Target, cyanophage baseplate Pam3 plug gp18 domain-containing protein: MNLQEIPLTPNNQHFSITLAGQLLNMRIIWRDAAGWVMDLMNSADEVLISGAPLVPGVDLLAQYKHLGIKGALVVAVENTAEQYPSKTNLGLASHLYFIPESP

Starting nanobody binder, numbered sequentially along the chain: EVQLVESGGGLVQPGGSLRLSCTTSTSSFIILFMGWYRQAPGKQRELVASISEDGNTRYADSMKGRFTISRDNARNTVFLEMNNLTTEDTAVYYCNAIAISSSRRVHAYWGQGTQVTVSS

This is the structural model for those sequences.
């Protein structure tokens, strides 16, 4: 099973990415109350997922399997004392991974 | 399930060195990070060092320059080389793994700990 890290920086960001062969646009924005939040759009910038917080431990796509993205999107933090990606550690000590489904 | 087996602890004189090792076993998990934590009596467990699947390392500021984390992917083993030890390094050292299960959830796993004692 291949593991794909999605490289992030501790900044608001918007970029294209291919997940399981599907071209998408991803936006990561810091929201004061919610922390880092992800929006996911198709290649025409139509919103597929809006406002998904980067919460460690769970598949961020669990409620969106109808979108046909063949895999799981998970957040991990290196220091187990931290519960969430911080404003300053995104892409440094906190990471976003895509785990494709087996072929 | 991830199993972690630690070794290499013991008694050492100030200024001495030790090498800790931790071997993982799993057939169904992806190991994202492995690391070493320590806990001295009356203190909270603290990160010492971590290493990613790709070999990227991170150290707590107080350990920088004295401790080195490394891994042997062929043996699923991570090492902590500790040099210039002082009595302040006396603690139980725990191996840790952050892993993704077959259900695609992230879990933390801990070893039983190995005692390091630095004493004259």
């Amino acid at each position: 099973m291949n593991l794909q890290e999605i490289p992030l920086t501790p900044n608001n960001q918007h970029f294209s990415i291919t997940l399981a062969g599907q071209l998408l646009n991803m936006r990561i924005i810091w929201r004061d109350a919610a922390g880092w939040v992800m929006d996911l759009m198709n290649s025409a910038d139509e919103v597929l997922i809006s406002g998904a917080p980067l919460v460690p431990g769970v598949d961020l796509l669990a409620q969106y399997k109808h979108l046909g993205i063949k895999g799981a999107l998970v957040v991990a933090v290196e220091n187990t004392a931290e519960q969430y990606p911080s404003k300053t550690n995104l892409g440094l000590a906190s990471h976003l991974y895509f785990i494709p489904e087996s072929p | 399930e991830v199993q972690l087996v630690e070794s290499g602890g013991g008694l050492v004189q100030p200024g001495g060195s030790l090498r800790l090792s931790c071997t993982t076993s799993t057939s169904s998990f992806i190991i994202l990070f492995m690391g070493w934590y320590r806990q001295a009596p009356g203190k909270q467990r603290e990160l010492v060092a971590s290493i990613s699947e790709d070999g990227n390392t991170r150290y707590a500021d107080s350990m920088k320059g004295r401790f080195t984390i490394s891994r042997d992917n062929a043996r699923n083993t991570v090492f902590l080389e500790m040099n210039n030890l002082t009595t302040e390094d006396t603690a139980v050292y725990y191996c840790n793994a952050i892993a993704i299960s077959s259900s695609r959830r992230v879990h933390a796993y801990w070893g039983q700990g190995t005692q390091v004692t630095v004493s004259s």

All structures and binding outcomes here are computed predictions, with no experiments behind them.

## Design 1: R58W

Once R58W is made, the binder is predicted to grip more loosely than the starting design, which remains the baseline. Its Arg58, in CDR2, forms a salt bridge with target Glu78, hydrogen-bonds to the backbone of target Leu92 and rests against target Ala93. Tryptophan cannot supply that charge, and the variant finds no reliable binding position.

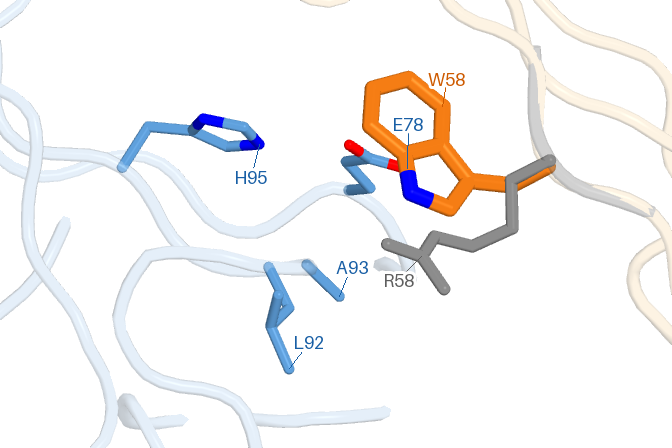
R58W overlaid on the baseline pose, with the old side chain gray, the new one orange, and target Glu78, Leu92 and Ala93 blue. Here and below, any dashes link polar atoms that lie close in one sampled model; the discussion ignores those that don't recur across predictions.

## Design 2: I30M/L32F/F33W

From what the model says, I30M/L32F/F33W likely diminishes binding. The original CDR1 residues cover target Met1, Leu3, Glu78, His95 and Tyr97. The variant cannot be placed confidently, perhaps because the larger rings crowd this surface.

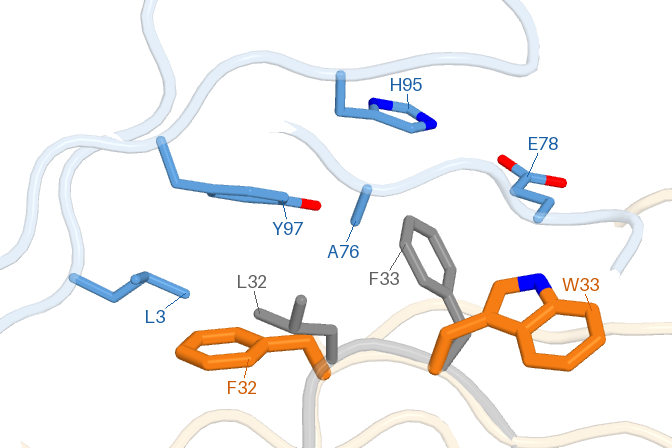
L32F/F33W overlaid on the baseline pose, near target Leu3, His95 and Tyr97.

## Design 3: S52T/N56K/I98Q

Here is the prediction for S52T/N56K/I98Q: binding is up, giving a new baseline. In CDR2, previously idle position 56 gains a salt bridge to target Glu5, which binder Thr52 also grazes. In CDR3, Gln98 hydrogen-bonds to the backbone of target Val77, something isoleucine's side chain cannot do. Either polar link may contribute.

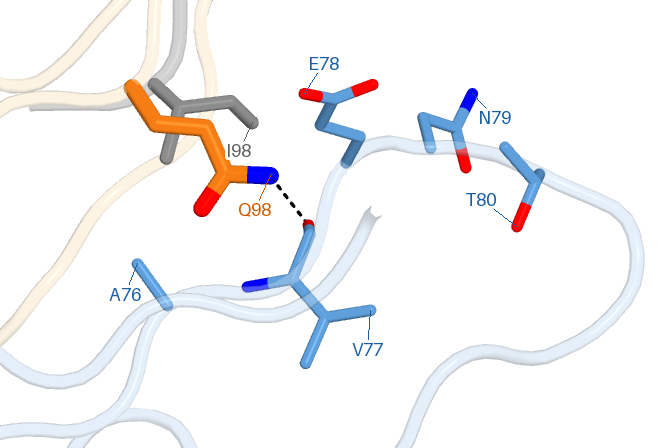
I98Q beside target Val77, Asn79 and Thr80.

## Design 4: K56I/I100V/R104Y

For K56I/I100V/R104Y, binding is expected to stay level, and the baseline is kept. The binder loses Lys56's salt bridge and those from CDR3 Arg104 to target Asp59 and Glu101. Its Tyr104 lies against target Ala72 and Ile99, while its Val100 retains target Ile99 but loses Val74. Aromatic packing may offset the missing charge pairs.

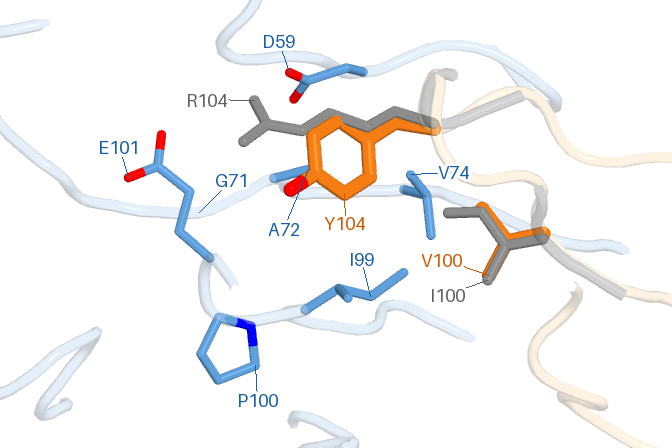
I100V/R104Y near target Ala72, Val74 and Ile99.

## Design 5: I30T/F33I/R104Y

With I30T/F33I/R104Y, the binder's predicted hold tightens, and all three edits carry forward. Binder Thr30 still meets target Met1, and binder Ile33 covers target Ala76, Glu78 and His95 with less bulk than phenylalanine. Binder Tyr104 again trades salt bridges for packing. The contacts do not reveal which edit matters most.

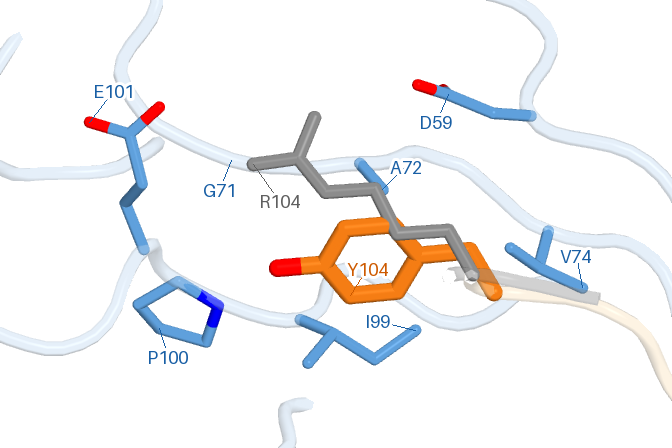
R104Y among target Asp59, Ala72, Ile99 and Glu101.

## Design 6: R58F/N96S/Y104V

R58F/N96S/Y104V renders the binder far less potent in predicted binding. No dependable complex emerges. Binder Asn96 only brushes target Asn79, so likelier causes are losing the charge that pairs with target Glu78 and the ring that covers target Ala72 and Ile99.

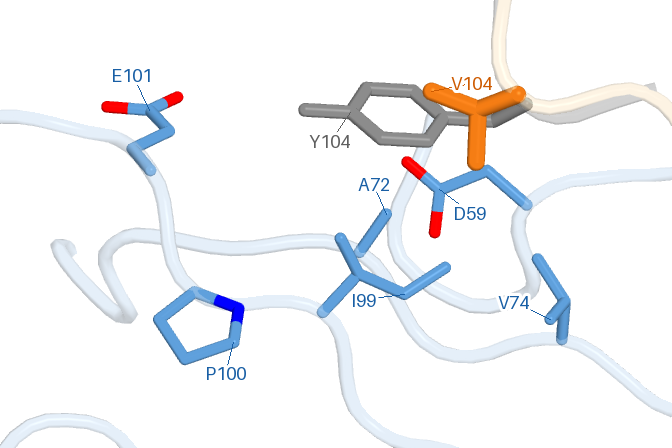
Y104V with target Ala72 and Ile99.

## Design 7: K56S/R58W/Y104N

Once K56S/R58W/Y104N is made, the modelled grip is far looser, with no trustworthy pose. Binder Lys56 makes only glancing contacts in this baseline. R58W is already harmful alone, and small, polar Asn104 probably suits the target's nonpolar Ala72 and Ile99 poorly.

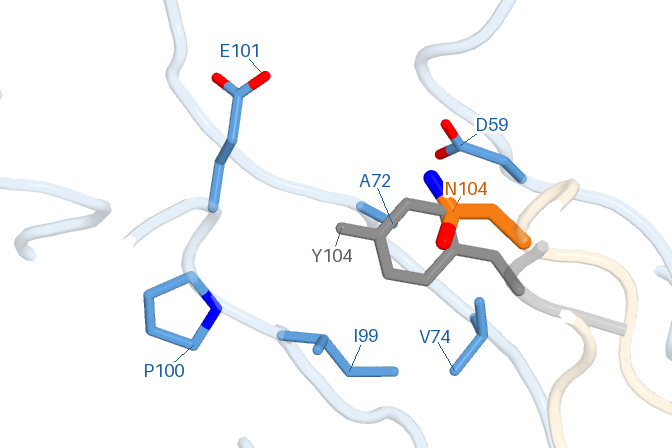
Y104N with target Ala72, Val74 and Ile99.

## Design 8: E53I

According to the model, E53I likely enhances binding, and it joins the baseline. This CDR2 position touches target Leu3 both before and after, but isoleucine offers a hydrophobic partner where glutamate brings a charge. That better match plausibly explains the gain. Binder Thr52 also settles against target His95.

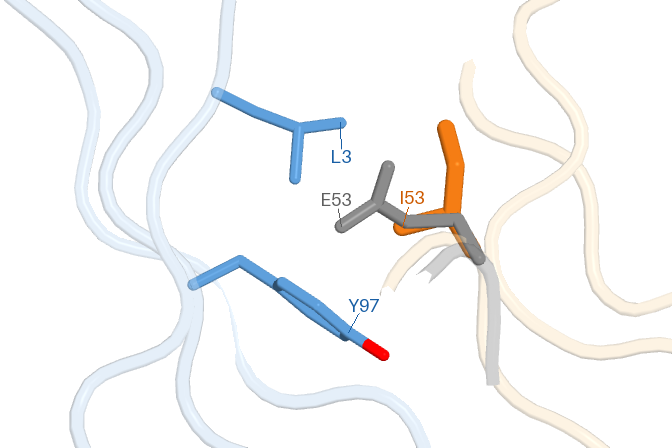
E53I beside target Leu3 and Tyr97.

## Design 9: L32F

The computed call for L32F is that binding is sharply down. Binder Leu32 touches target Tyr97, and phenylalanine additionally reaches target Ala76 and His95. However, binder Ile33 loses target Ala76, and framework Tyr37 loses its hydrogen bond and packing with target Asn79. The ring seems to win contacts at its neighbours' expense.

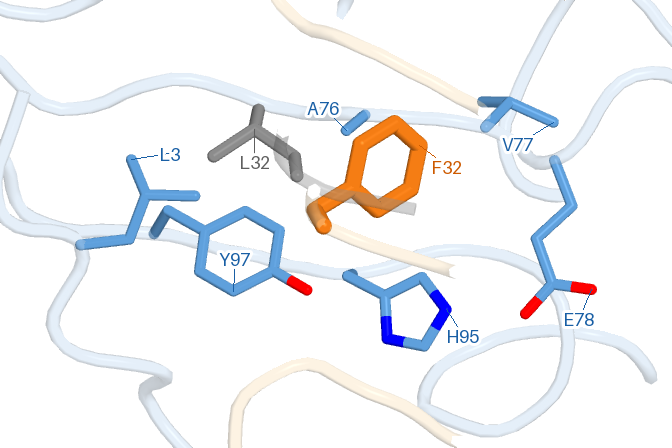
L32F near target Ala76, His95 and Tyr97.

## Design 10: L32G/I33S/D54Y/N96P

With L32G/I33S/D54Y/N96P, binding is expected to decrease relative to the baseline. Binder Ser33 adds hydrogen bonds to target Glu78 and Tyr97, and binder Tyr54 leans on target Glu5 and Pro7. But the shrunken CDR1 side chains give up packing against target Tyr97 and Ala76, which may outweigh those gains.

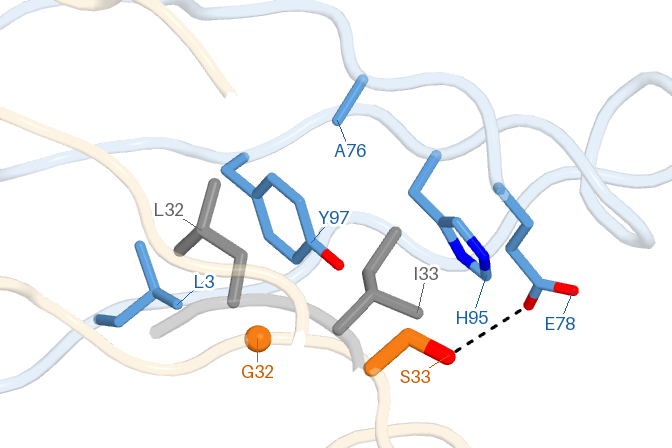
L32G/I33S near target Glu78, His95 and Tyr97.

## Design 11: D54T/I100V/S101D/A108G

With D54T/I100V/S101D/A108G, the modelled hold tightens, and this becomes the baseline. Binder Asp54 puts a negative charge near target Glu5. Neutral threonine hydrogen-bonds to that glutamate instead, as binder Thr52 now does too. In CDR3, position 100 shifts from target Met1 and Val74 to Ile99, while Asp101 and Gly108 make no lasting contact. Relieved repulsion is a plausible explanation, though D54T is not tested alone.

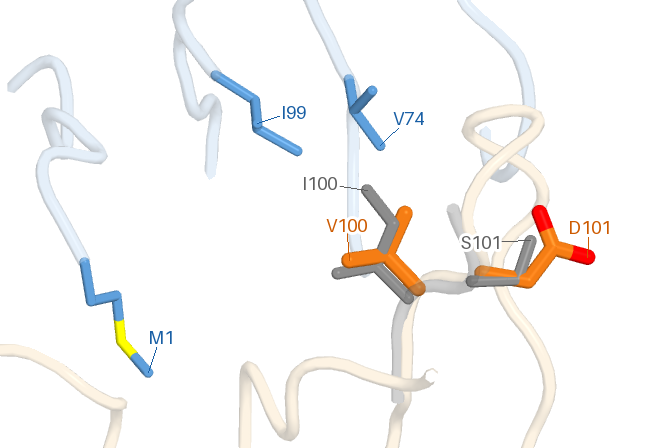
I100V/S101D with target Met1, Val74 and Ile99.

## Design 12: I53L/T54E/Y104H

I53L/T54E/Y104H is predicted to render the binder less potent at binding. Its Glu54 hydrogen-bonds to the backbone of target Glu5 but restores a like charge nearby, and its Thr52 lets go of that residue. Binder Leu53 loses target Met1, and the smaller His104 loses target Asp59 and Val74. Repulsion and thinner packing may both contribute.

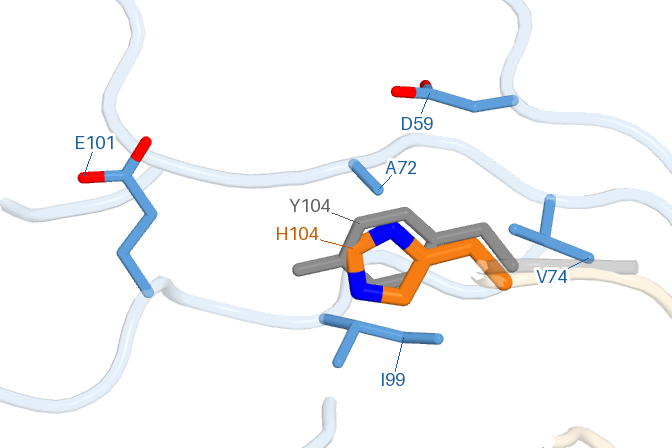
Y104H among target Asp59, Ala72, Val74 and Ile99.

## Design 13: I33R/T52Y/R58M

Once I33R/T52Y/R58M is made, the binder is expected to grip far more loosely, and it has no convincing placement. Two compact binder residues beside target His95 become bulky, while methionine cannot form a salt bridge with target Glu78. Crowding may compound the lost charge.

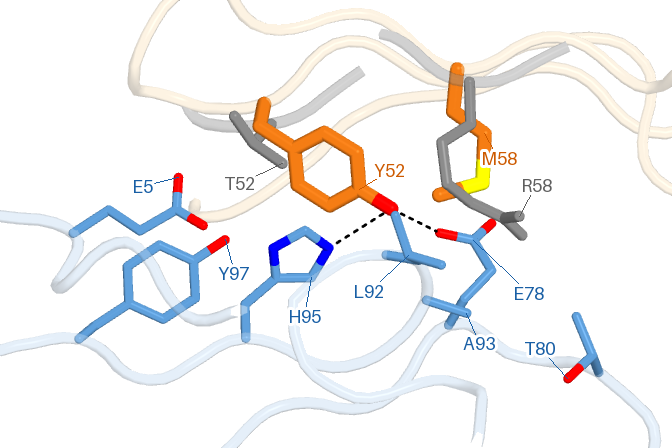
T52Y/R58M with target Glu5, Glu78 and His95.

## Design 14: T52L/R58Y/Q98I/Y104H

From what the model says, T52L/R58Y/Q98I/Y104H likely diminishes binding greatly. Binder Leu52 lacks the hydroxyl that bonds to target Glu5, and binder Tyr58 loses the links to target Glu78 and Leu92. The binder shifts, also breaking the backbone hydrogen bond between its Val106 and target Gly57, so the disruption spreads beyond the edited sites.

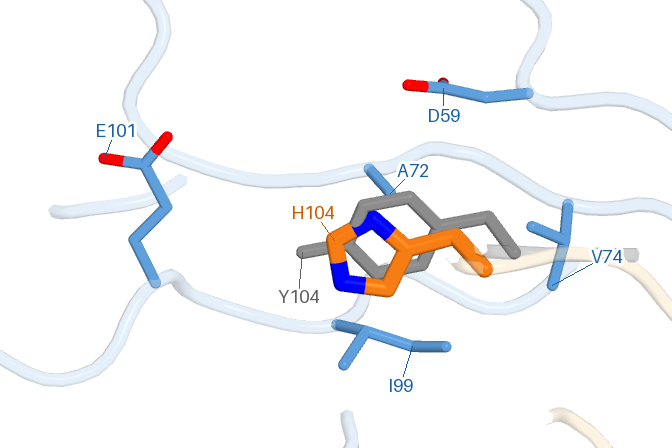
Y104H near target Ala72 and Ile99.

## Design 15: T30L/R58W/Y104R/V106S

Here is the prediction for T30L/R58W/Y104R/V106S: binding is down. Binder Leu30 gains contact with target Ile99, and binder Ser106 keeps the backbone bond to target Gly57. The likelier costs are that binder Trp58 merely skims target Glu78 and binder Arg104 covers less surface than tyrosine.

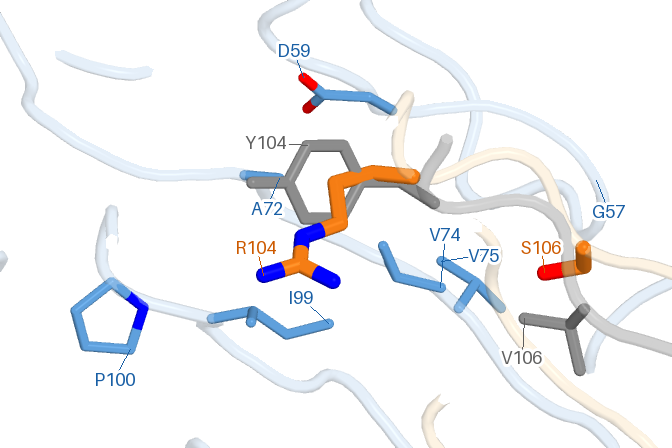
Y104R/V106S near target Gly57, Ala72 and Ile99.

## Design 16: R58L/R105Y/V106W

For R58L/R105Y/V106W, binding is expected to fall far below the baseline. In CDR3, Tyr105 stays peripheral, while Trp106 keeps the backbone bond and reaches target Pro56. Binder Leu58 touches target Glu78 and Ala93 but offers no salt bridge or hydrogen bond, suggesting that packing alone is insufficient there.

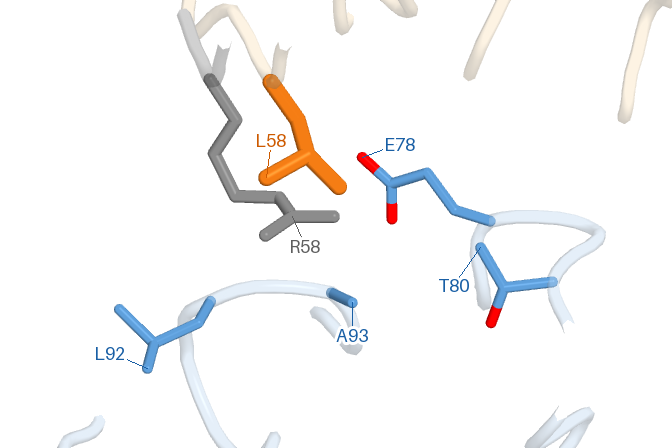
R58L beside target Glu78, Leu92 and Ala93.

## Design 17: S103G

S103G leaves the binder neither more nor less potent in predicted binding, so the baseline stands. Neither residue at this CDR3 position steadily engages the target, which probably explains the tolerance.

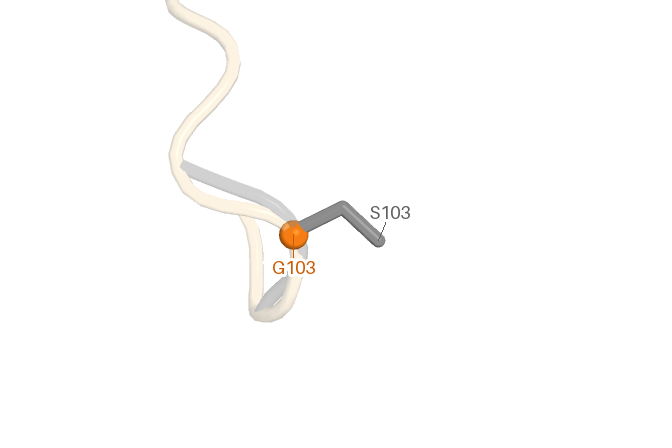
S103G, with no target residue close enough to draw.

## The best design

Design 11 is the best overall, with far better predicted binding than the start. It carries I30T/F33I/S52T/E53I/D54T/N56K/I98Q/I100V/S101D/R104Y/A108G.

Final sequence: EVQLVESGGGLVQPGGSLRLSCTTSTSSFTILIMGWYRQAPGKQRELVASITITGKTRYADSMKGRFTISRDNARNTVFLEMNNLTTEDTAVYYCNAQAVDSSYRVHGYWGQGTQVTVSS

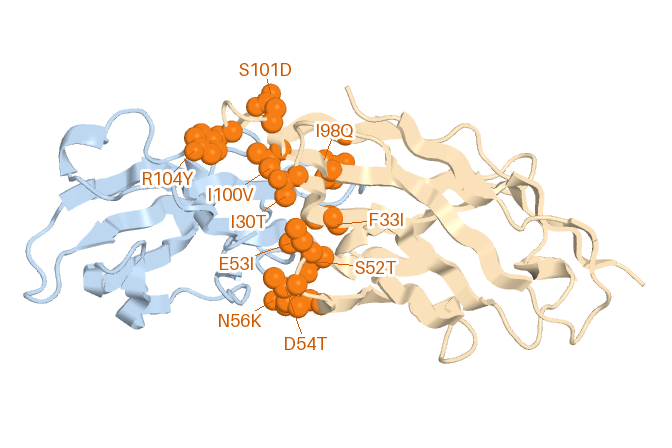
The final complex, with the target pale blue, the binder pale orange and the changed side chains as orange spheres.

## What this target wants

The predictions favor keeping binder Arg58 against target Glu78 and the Leu92 backbone. Every design replacing it fares worse, although only tryptophan is tested alone. They also favor hydrophobic Ile53 against target Leu3, and leucine over phenylalanine at binder position 32.

Evidence from combined edits supports compact Ile33, small hydrogen-bonding threonines at binder positions 52 and 54 facing target Glu5, and binder Tyr104 across target Ala72, Val74 and Ile99. The binder's Tyr37, Ser50 and Val106 supply further hydrogen bonds.

The models argue against extra bulk at binder positions 32, 33 and 52, negative charge at 53 and 54, and smaller side chains at 104.